# Reading a nanobody interface on a bacterial C_GCAxxG_C_C family protein

The starting design is a 115-residue nanobody (VHH) that sits against a patch of helices and loops on its target, a bacterial C_GCAxxG_C_C family protein. All the structures and binding effects described here are predicted by computation, and none comes from a laboratory measurement.

Target sequence: MSTAKIAGELFDEGLSCTRSVLQATGGSINQEVLAATAGFSCGIGKSGCLCGAITGGVMALGLNWRADRSADLIAAFKEAFETTCCRGLSKSYEWMSEEHQGNCRKLTVATAGMVEKLLYDLE

Starting nanobody: QVQLQESGGGLVQAGGSLRLSCAVSGITVSRFPTYWYRQAPGKQRELVAIILPLGGTYYADSAKGRFTISRDNTKNTVYLQMDNLKPEDTAVYYCNAEDPSGNYWGQGTQVTVSS

Computed backbone of the complex, before any changes:
């Protein structure tokens, strides 16, 4: 099962976008690291930036000795969605609406796919 | 000094199984990516499998569903379980690891699959 599909399933189970991306990359992630995802979720405490899916991806890259690919993740995300800020990504949706949650799911799935490619140097 | 030592190769009939081991010293296998590659005579070395620090895995298409990479952190050892072996799996198998200082290879272990 792809990282993107796993991340979508985790999001559907109620996990934040940050935790969904991070946990979807697989392996054994200790509880202290998982707890740390809460600080990044909701655009860093609803401050409006940075997207929690991205921060989950950066954590995954760092924990897997791929921190040097973090800028590539940002570039791929911007190419797909133009902005990394929740304010721009969610400006058309009411907070916690079905449309907002659907958009967050889409960002989570897409980001997890980008992270998988960077983790394993896929094309 | 980093050292990787493969073992577990040998001659096996098609359809059989082998388990390769890569004993690692000088680096911690749970902190850096570790790889299995193979090289058949006259061919280029090709990736078989990857295990990442947190335990995520990747397999080349030729290995998917038949091979399993795993790791024992307490023994600092990486394994490749190879099932349903085919003559085309005949190759020298190498483990490979990287860290900030460089990229390190074992000497290889021969796997020969007879039909």
């Amino acid at each position: 099962m792809s990282t993107a599909k796993i991340a979508g399933e985790l999001f559907d189970e109620g996990l934040s976008c940050t935790r969904s991306v991070l946990q979807a990359t697989g392996g054994s992630i200790n509880q202290e690291v998982l707890a740390a995802t809460a600080g990044f979720s909701c655009g860093i405490g609803k401050s409006g930036c940075l997207c929690g899916a991205i921060t989950g991806g950066v954590m995954a890259l760092g924990l897997n000795w791929r921190a040097d690919r973090s800028a590539d993740l940002i570039a791929a995300f911007k190419e797909a969605f133009e902005t990394t800020c929740c304010r721009g990504l969610s400006k058309s949706y009411e907070w916690m609406s079905e449309e907002h949650q659907g958009n967050c799911r889409k960002l989570t799935v897409a980001t997890a796919g980008m992270v998988e490619k960077l983790l394993y140097d896929l094309e | 000094q980093v050292q990787l030592q493969e073992s577990g190769g040998g001659l096996v009939q098609a359809g059989g199984s082998l388990r390769l081991s890569c004993a690692v010293s000088g680096i911690t296998v749970s902190r850096f990516p570790t790889y299995w590659y193979r090289q058949a005579p006259g061919k280029q070395r090709e990736l078989v499998a990857i295990i990442l620090p947190l335990g995520g895995t990747y397999y080349a298409d030729s290995a998917k569903g038949r091979f399993t990479i795993s790791r024992d952190n307490t023994k600092n050892t990486v394994y490749l379980q190879m099932d349903n072996l085919k003559p085309e799996d005949t190759a020298v198998y190498y483990c490979n690891a990287e860290d900030p200082s460089g990229n390190y290879w074992g000497q290889g272990t021969q796997v020969t699959v007879s039909s």

Numbering runs sequentially along each chain and follows no antibody scheme. CDR2 supplies much of the starting interface. Its Leu52, Pro53 and Leu54 gather around the target's Asn64, while Ile50, Thr57 and Tyr58 meet the target's Tyr120. Phe32 and Pro33 of CDR1, along with Glu98 and Pro100 of CDR3, lie against the target's Trp65, and the binder's Tyr35 hydrogen-bonds to the target's Arg66.

Each round makes one or more swaps in the current lead, meaning the best design so far, and is judged against it.

## CDR2, from the target's Ser28 to Tyr120

Round 1 tries L54I. The binder's Leu54 rests against the target's Leu63 and Asn64, and its backbone hydrogen-bonds to Asn64 and to the backbone of the target's Ser28. The predicted effect is neutral, so the starting design remains the current lead. Isoleucine keeps these interactions and also reaches the target's Ile29. The backbone bonds probably do much of the work here, with either aliphatic side chain serving beside them.

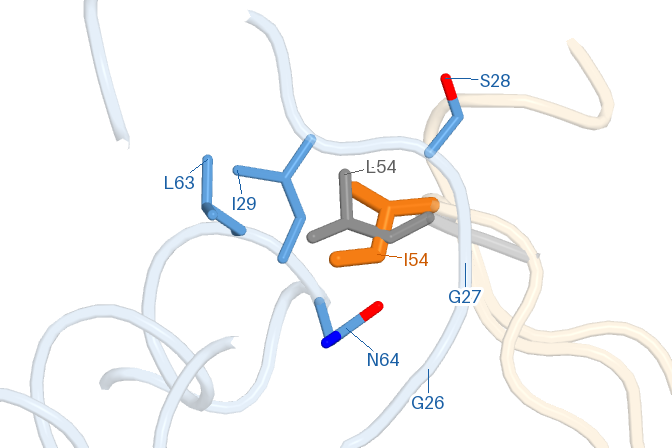
L54I is shown with the old side chain in gray, the new one in orange, and target residues Gly26, Gly27, Ser28, Ile29, Leu63 and Asn64 in blue. Here and below, any dashes link polar atoms that lie close in one sampled model; the discussion ignores those that don't recur across predictions.

Round 2 is I50W, at a CDR2 isoleucine that leans on the target's Tyr120. Here the predicted effect is strongly negative, and the swap is dropped. The variant cannot be placed on the target with confidence, so it has no reliable contacts to read. A reasonable guess is that the indole ring is too large for the space beside Tyr120.

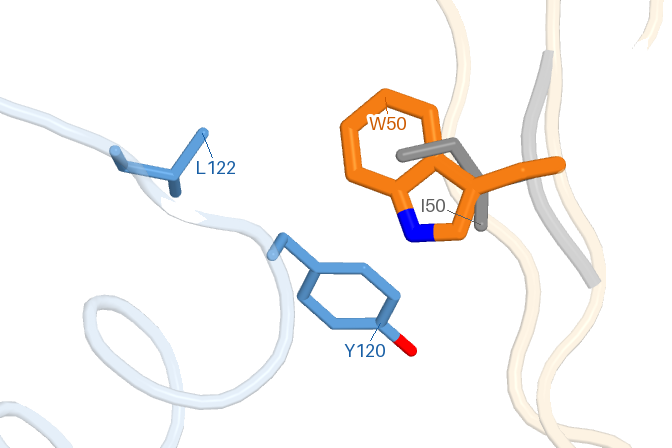
I50W is laid onto the earlier design's pose, next to target residues Tyr120 and Leu122.

In round 3, Y58N replaces a CDR2 tyrosine that lies against the target's Tyr120 and Leu122. The predicted effect is positive, and this variant becomes the current lead. Asn58 still touches Tyr120 but no longer reaches Leu122, so the gain does not come from added contact. A compact, polar amide may suit this spot better than a large aromatic ring.

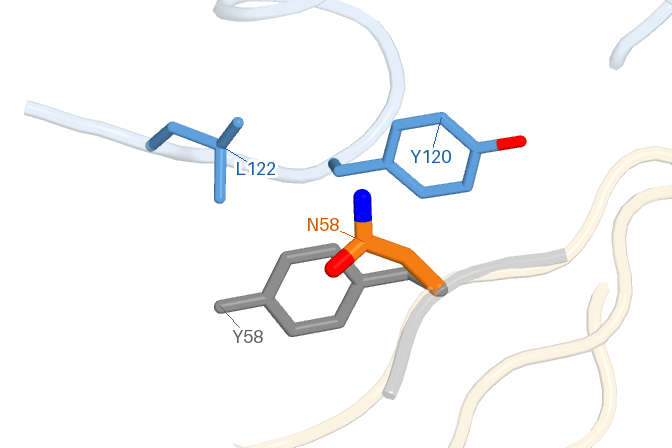
Y58N is shown with target residues Tyr120 and Leu122.

## CDR3 and CDR1 around the target's Trp65 and Arg66

Round 4 moves to CDR3 with E98F, where the glutamate contacts the target's Trp65. This has a negative predicted effect, and Glu98 stays. Phe98 finds no lasting partner on the target, and the hydrogen bond from the binder's Tyr35 to the target's Arg66 disappears. An aromatic ring placed near a tryptophan does not necessarily stack on it, and this one may instead disturb its neighbours.

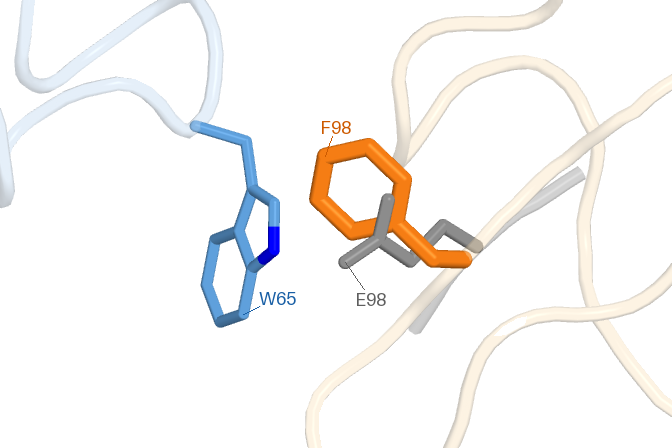
E98F is shown beside the target's Trp65.

Next door, round 5 tests D99T on a binder aspartate that only grazes the target's Trp65. The predicted effect is negative, so the current lead stands. Threonine is just as peripheral, while the binder's Glu98 leaves Trp65 and forms a salt bridge with the target's Arg66. That shift suggests Asp99 helps set the shape of CDR3, though the contacts do not clearly explain the loss.

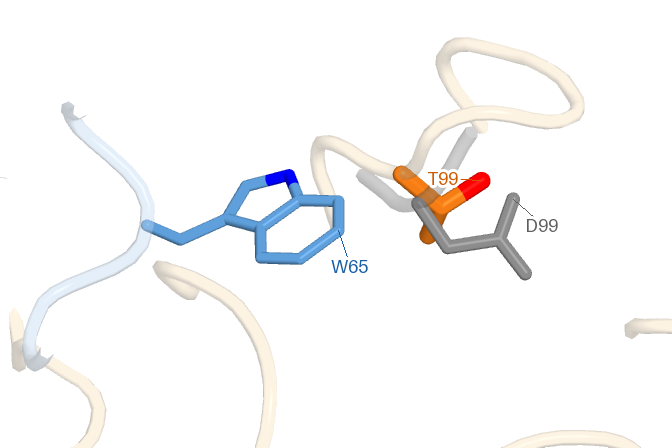
D99T is shown beside the target's Trp65.

Round 6 returns to the binder's Glu98 and its contact with the target's Trp65, this time with E98Q. The predicted effect comes out neutral, and the swap is not kept. Gln98 has no stable target contact, and the binder's Leu54 loses a contact it makes with the target's Ile29 in the current lead. Neither the charge at position 98 nor its touch on Trp65 seems essential at this stage, which points to bulk or hydrophobicity as the trouble with phenylalanine.

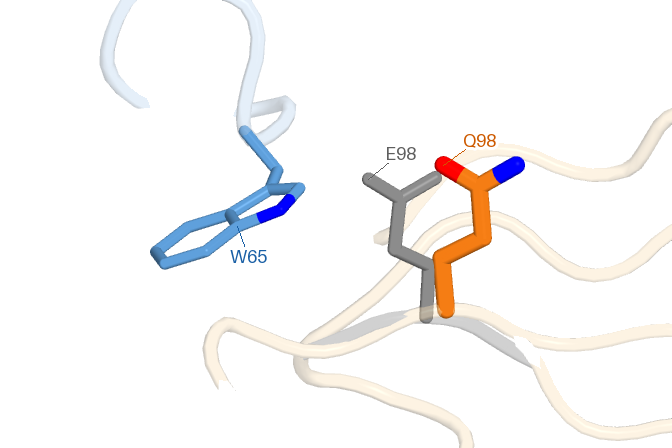
E98Q is shown beside the target's Trp65.

Round 7 makes P33R in CDR1, where the proline sits against the target's Trp65. The swap has a positive predicted effect and joins the current lead. Arg33 forms a salt bridge with the target's Asp121, hydrogen-bonds to the backbones of its Asn64 and Leu119, and lies along its Trp65 and Arg66. The long side chain and its guanidinium group reach polar partners that proline cannot, which apparently outweighs having the positive charge of Arg66 close by.

The surrounding binder residues adjust too. Arg31 gains a backbone hydrogen bond to Trp65, Asp99 settles against that tryptophan as Phe32 and Glu98 leave it, and Glu98 forms a salt bridge with Arg66.

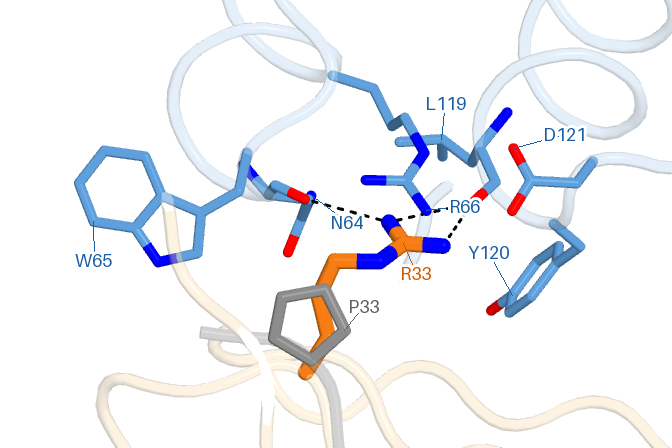
P33R is shown among target residues Asn64, Trp65, Arg66, Leu119, Tyr120 and Asp121.

## The target's Tyr120 and the adjoining loop

Round 8 combines two swaps, Y35L+I50T. Going in, the binder's Tyr35 hydrogen-bonds to the target's Arg66, and Ile50 touches the target's Tyr120. Together their predicted effect is positive, and both are carried forward. Leu35 makes no persistent target contact, while the smaller, more polar Thr50 stays against Tyr120.

Elsewhere, the binder's Arg31 trades its backbone hydrogen bond to the target's Trp65 for packing, Pro53 also meets Trp65, and Glu98 comes near the like charge of the target's Asp121. The binder's Arg33 gives up Trp65 and its bond to the target's Asn64 backbone. Smaller side chains may let the surfaces settle together differently, but the contacts offer no clear explanation, and neither swap can be credited alone.

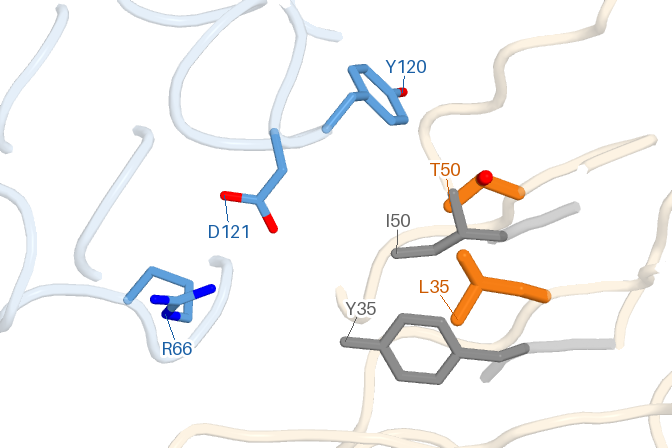
Y35L+I50T is shown with target residues Arg66, Tyr120 and Asp121.

Round 9 tries R31Y+N58Y, changing the arginine that lies on the target's Trp65 and the asparagine that lies on its Tyr120. The pair's predicted effect is negative, and neither is kept. Tyr31 still contacts Trp65, and Tyr58 touches Tyr120 and regains the target's Leu122. Round 3 makes the restored Tyr58 a plausible contributor, although this round cannot separate the two swaps.

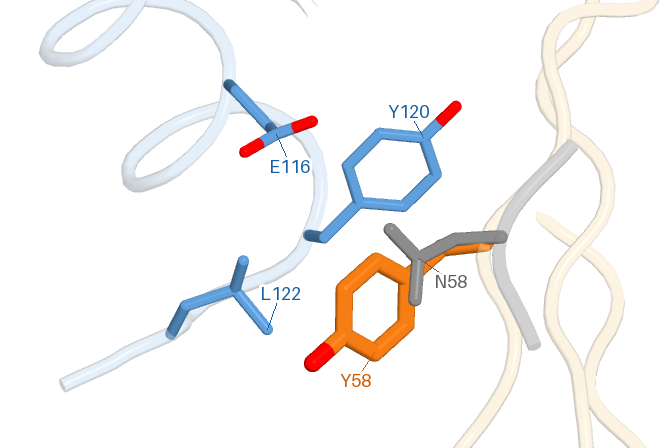
N58Y is shown with target residues Glu116, Tyr120 and Leu122.

Round 10 is L52I, at a CDR2 leucine nestled among the target's Asn64, Leu119 and Tyr120. A negative predicted effect leaves Leu52 in place. Isoleucine touches the same residues, so the identity of the partners does not explain the result. Moving the branch point closer to the backbone may spoil a close fit, even though position 54 tolerates the same exchange.

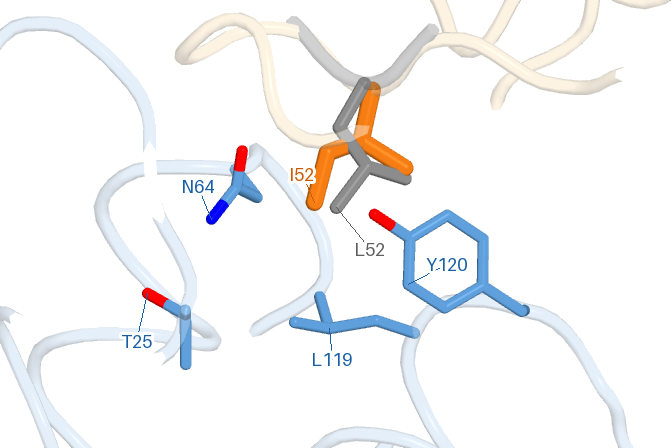
L52I is shown with target residues Thr25, Asn64, Leu119 and Tyr120.

In round 11, N58V changes the binder's asparagine beside the target's Tyr120. The predicted effect is negative by a wide margin, and Asn58 stays. Valine also contacts Tyr120, so no lost partner accounts for the drop. Since tyrosine is less favored too, the position may prefer a small polar group, and valine's branching near the backbone could add a further cost.

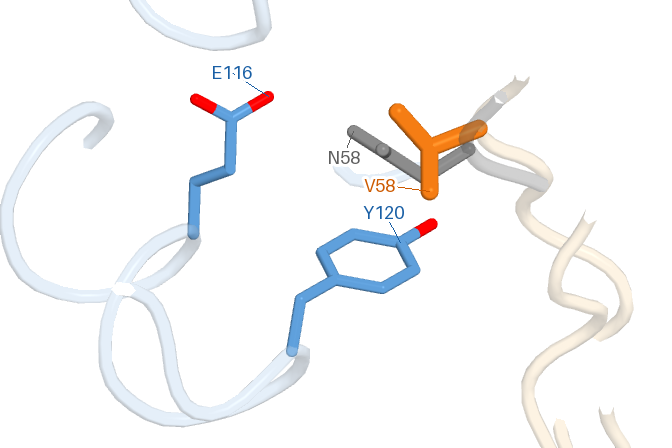
N58V is shown with target residues Glu116 and Tyr120.

Round 12 pairs T57I+N58S. The binder's Thr57 hydrogen-bonds through its backbone to the target's Tyr120, which Asn58 also touches. For this combination the predicted effect is negative, and the current lead is unchanged. Ile57 keeps the backbone bond and Ser58 keeps the contact, leaving the cause unclear. Serine may be a poor stand-in for the amide, isoleucine may be too hydrophobic for its spot, or both.

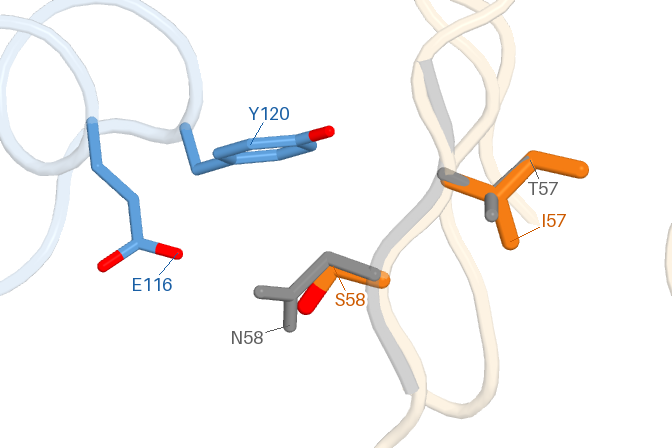
T57I+N58S is shown with target residues Glu116 and Tyr120.

## CDR1 and CDR2 along the target's loops

Round 13 tests R31Q on the CDR1 arginine that rests against the target's Trp65. Its predicted effect is negative, so Arg31 is retained. Glutamine still touches the tryptophan, as tyrosine does in round 9. Arginine may offer something both lack, such as a cation–π attraction to the indole ring, but the contacts alone do not establish that.

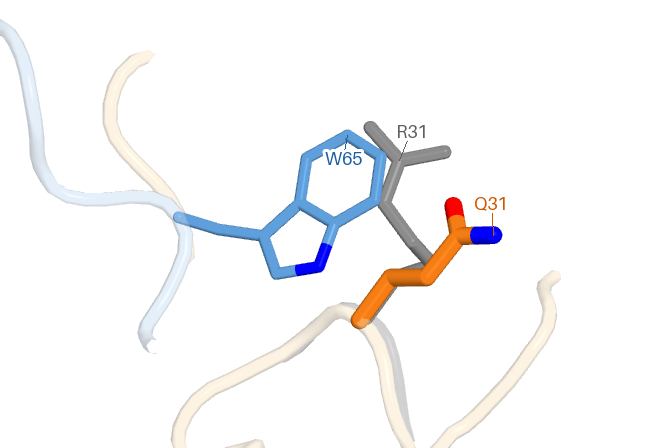
R31Q is shown beside the target's Trp65.

Round 14 makes R33F. In the current lead, Arg33 forms a salt bridge with the target's Asp121 and hydrogen-bonds to its Leu119 backbone, close to its Arg66. The predicted effect is strongly negative, and the swap is discarded. No dependable binding pose emerges for the variant. Phenylalanine can provide neither polar interaction, which likely costs far more than is saved by removing a positive charge near Arg66.

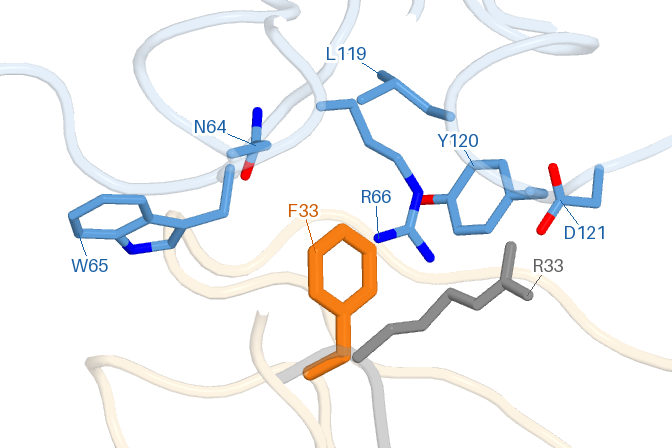
R33F is shown with target residues Asn64, Trp65, Arg66, Leu119, Tyr120 and Asp121.

Round 15 introduces G55E, at a CDR2 glycine that just brushes the target's Gly27. The result is a negative predicted effect, and Gly55 remains. Glutamate only skims the target's Gly27 and Ser28, gaining no firm partner for its charge. Glycine allows backbone angles that other residues find costly, so the swap may also strain the turn next to the binder's Leu54.

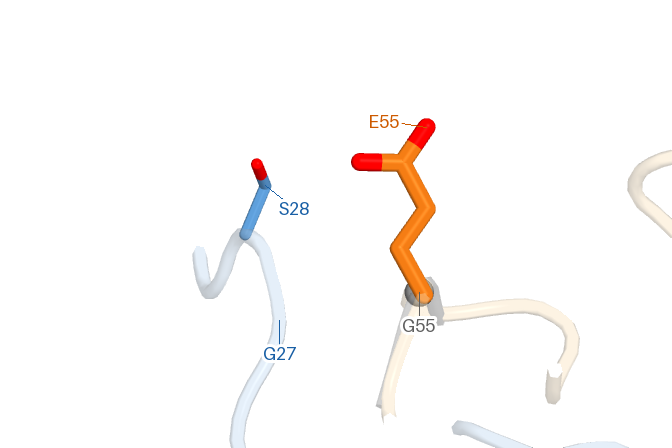
G55E is shown with target residues Gly27 and Ser28.

Round 16 tries R33Q, replacing the arginine that links to the target's Asp121 and Leu119 backbone with a neutral amide. The predicted effect is large and negative, so Arg33 stays. Gln33 makes only glancing contact with the target's Arg66, Leu119 and Asp121. Glutamine can donate hydrogen bonds, but it appears to lack the reach and charge needed here.

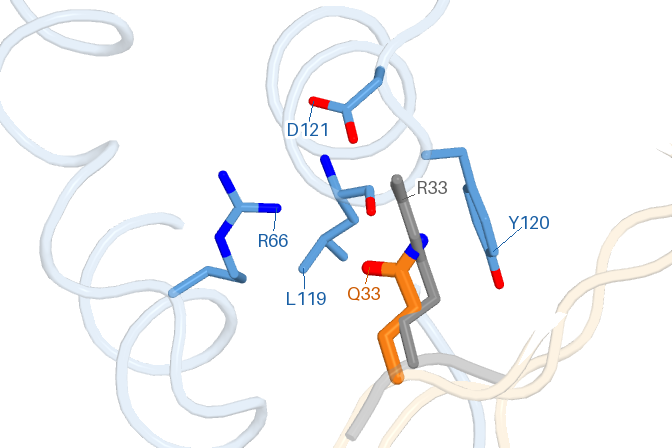
R33Q is shown with target residues Arg66, Leu119, Tyr120 and Asp121.

Round 17 is R33E+L52H. Arg33 engages the target's Asp121 and Leu119 backbone, while Leu52 fits against its Asn64, Leu119 and Tyr120. The pair has a strongly negative predicted effect and is set aside. The variant's position on the target becomes uncertain. Glutamate might complement the target's Arg66, but it would probably repel Asp121, and histidine puts a polar ring in place of an aliphatic contact. How much each swap contributes is unknown.

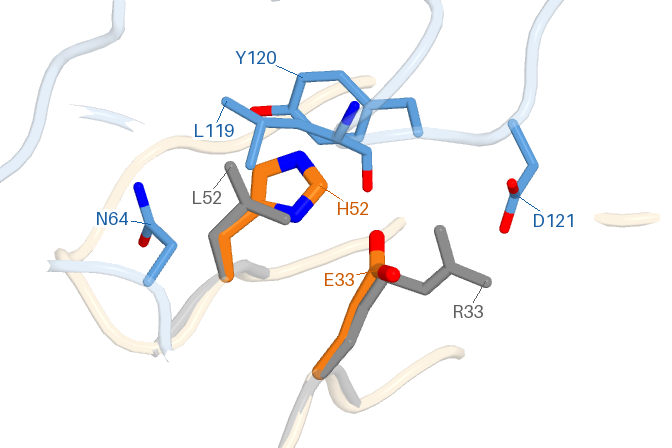
R33E+L52H is laid onto the earlier design's pose, with target residues Asn64, Leu119, Tyr120 and Asp121.

In round 18, R33M puts a long, flexible, uncharged side chain where arginine bonds to the target's Asp121 and Leu119 backbone. The predicted effect is sharply negative, and the current lead holds. Met33 hardly engages the target's Arg66, Leu119 or Asp121, and the binder's Pro100 loses its contact with Arg66. Length and flexibility apparently cannot replace the charged, hydrogen-bonding tip of arginine.

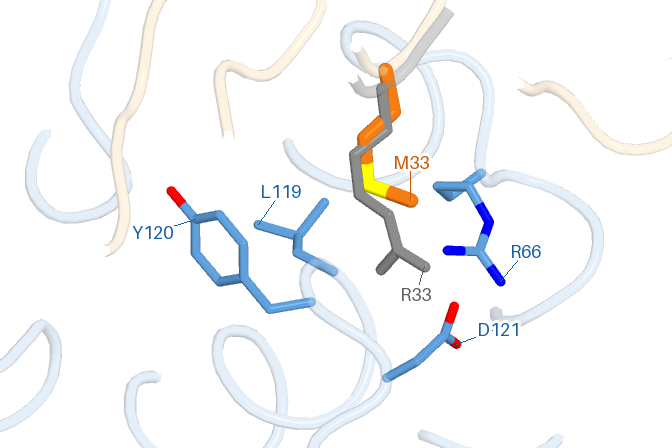
R33M is shown with target residues Arg66, Leu119, Tyr120 and Asp121.

## The whole interface

The best design overall is the one from round 8, which carries P33R+Y35L+I50T+Y58N. Relative to the start, the combined predicted effect is strongly positive, and the interface is modelled with confidence.

Final nanobody: QVQLQESGGGLVQAGGSLRLSCAVSGITVSRFRTLWYRQAPGKQRELVATILPLGGTNYADSAKGRFTISRDNTKNTVYLQMDNLKPEDTAVYYCNAEDPSGNYWGQGTQVTVSS

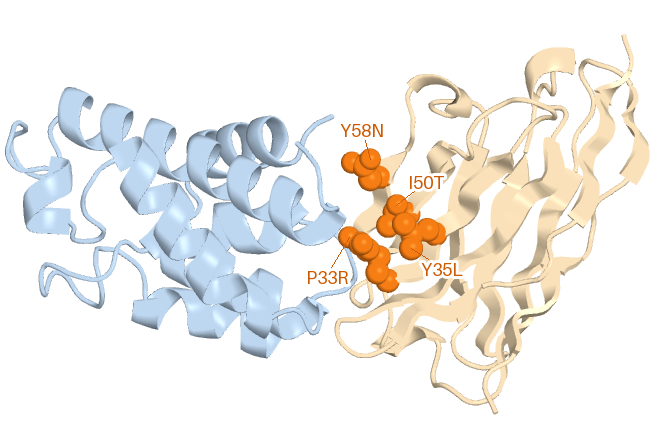
The whole final complex is shown with the target in pale blue, the binder in pale orange, and the side chains that differ from the start as orange spheres.

For a binder to this site, the predictions most clearly favor arginine at position 33, where it reaches the target's Asp121 and Leu119 backbone. Aromatic, neutral polar and flexible hydrophobic replacements all fare far worse. Arginine is also preferred at binder position 31, against the target's Trp65.

In CDR2, the predictions favor leucine at 52 among the target's Asn64, Leu119 and Tyr120, and they accept leucine or isoleucine at 54. The binder's Pro53 lies against the target's Asn64 and Trp65, while backbone hydrogen bonds tie position 54 to the target's Ser28 and Asn64, and position 57 to its Tyr120. Beside that tyrosine, the favored design has compact polar side chains: asparagine at 58 and threonine at 50, the latter supported only in combination with Leu35. In CDR3, Pro100 rests on the target's Arg66 and Asp68.

The predictions argue against bulky aromatics at binder positions 50, 58 and 98, and against branching near the backbone at 52 and 58. They also favor keeping the binder's Gly55 and Asp99, which scarcely contact the target but may help hold their loops in shape.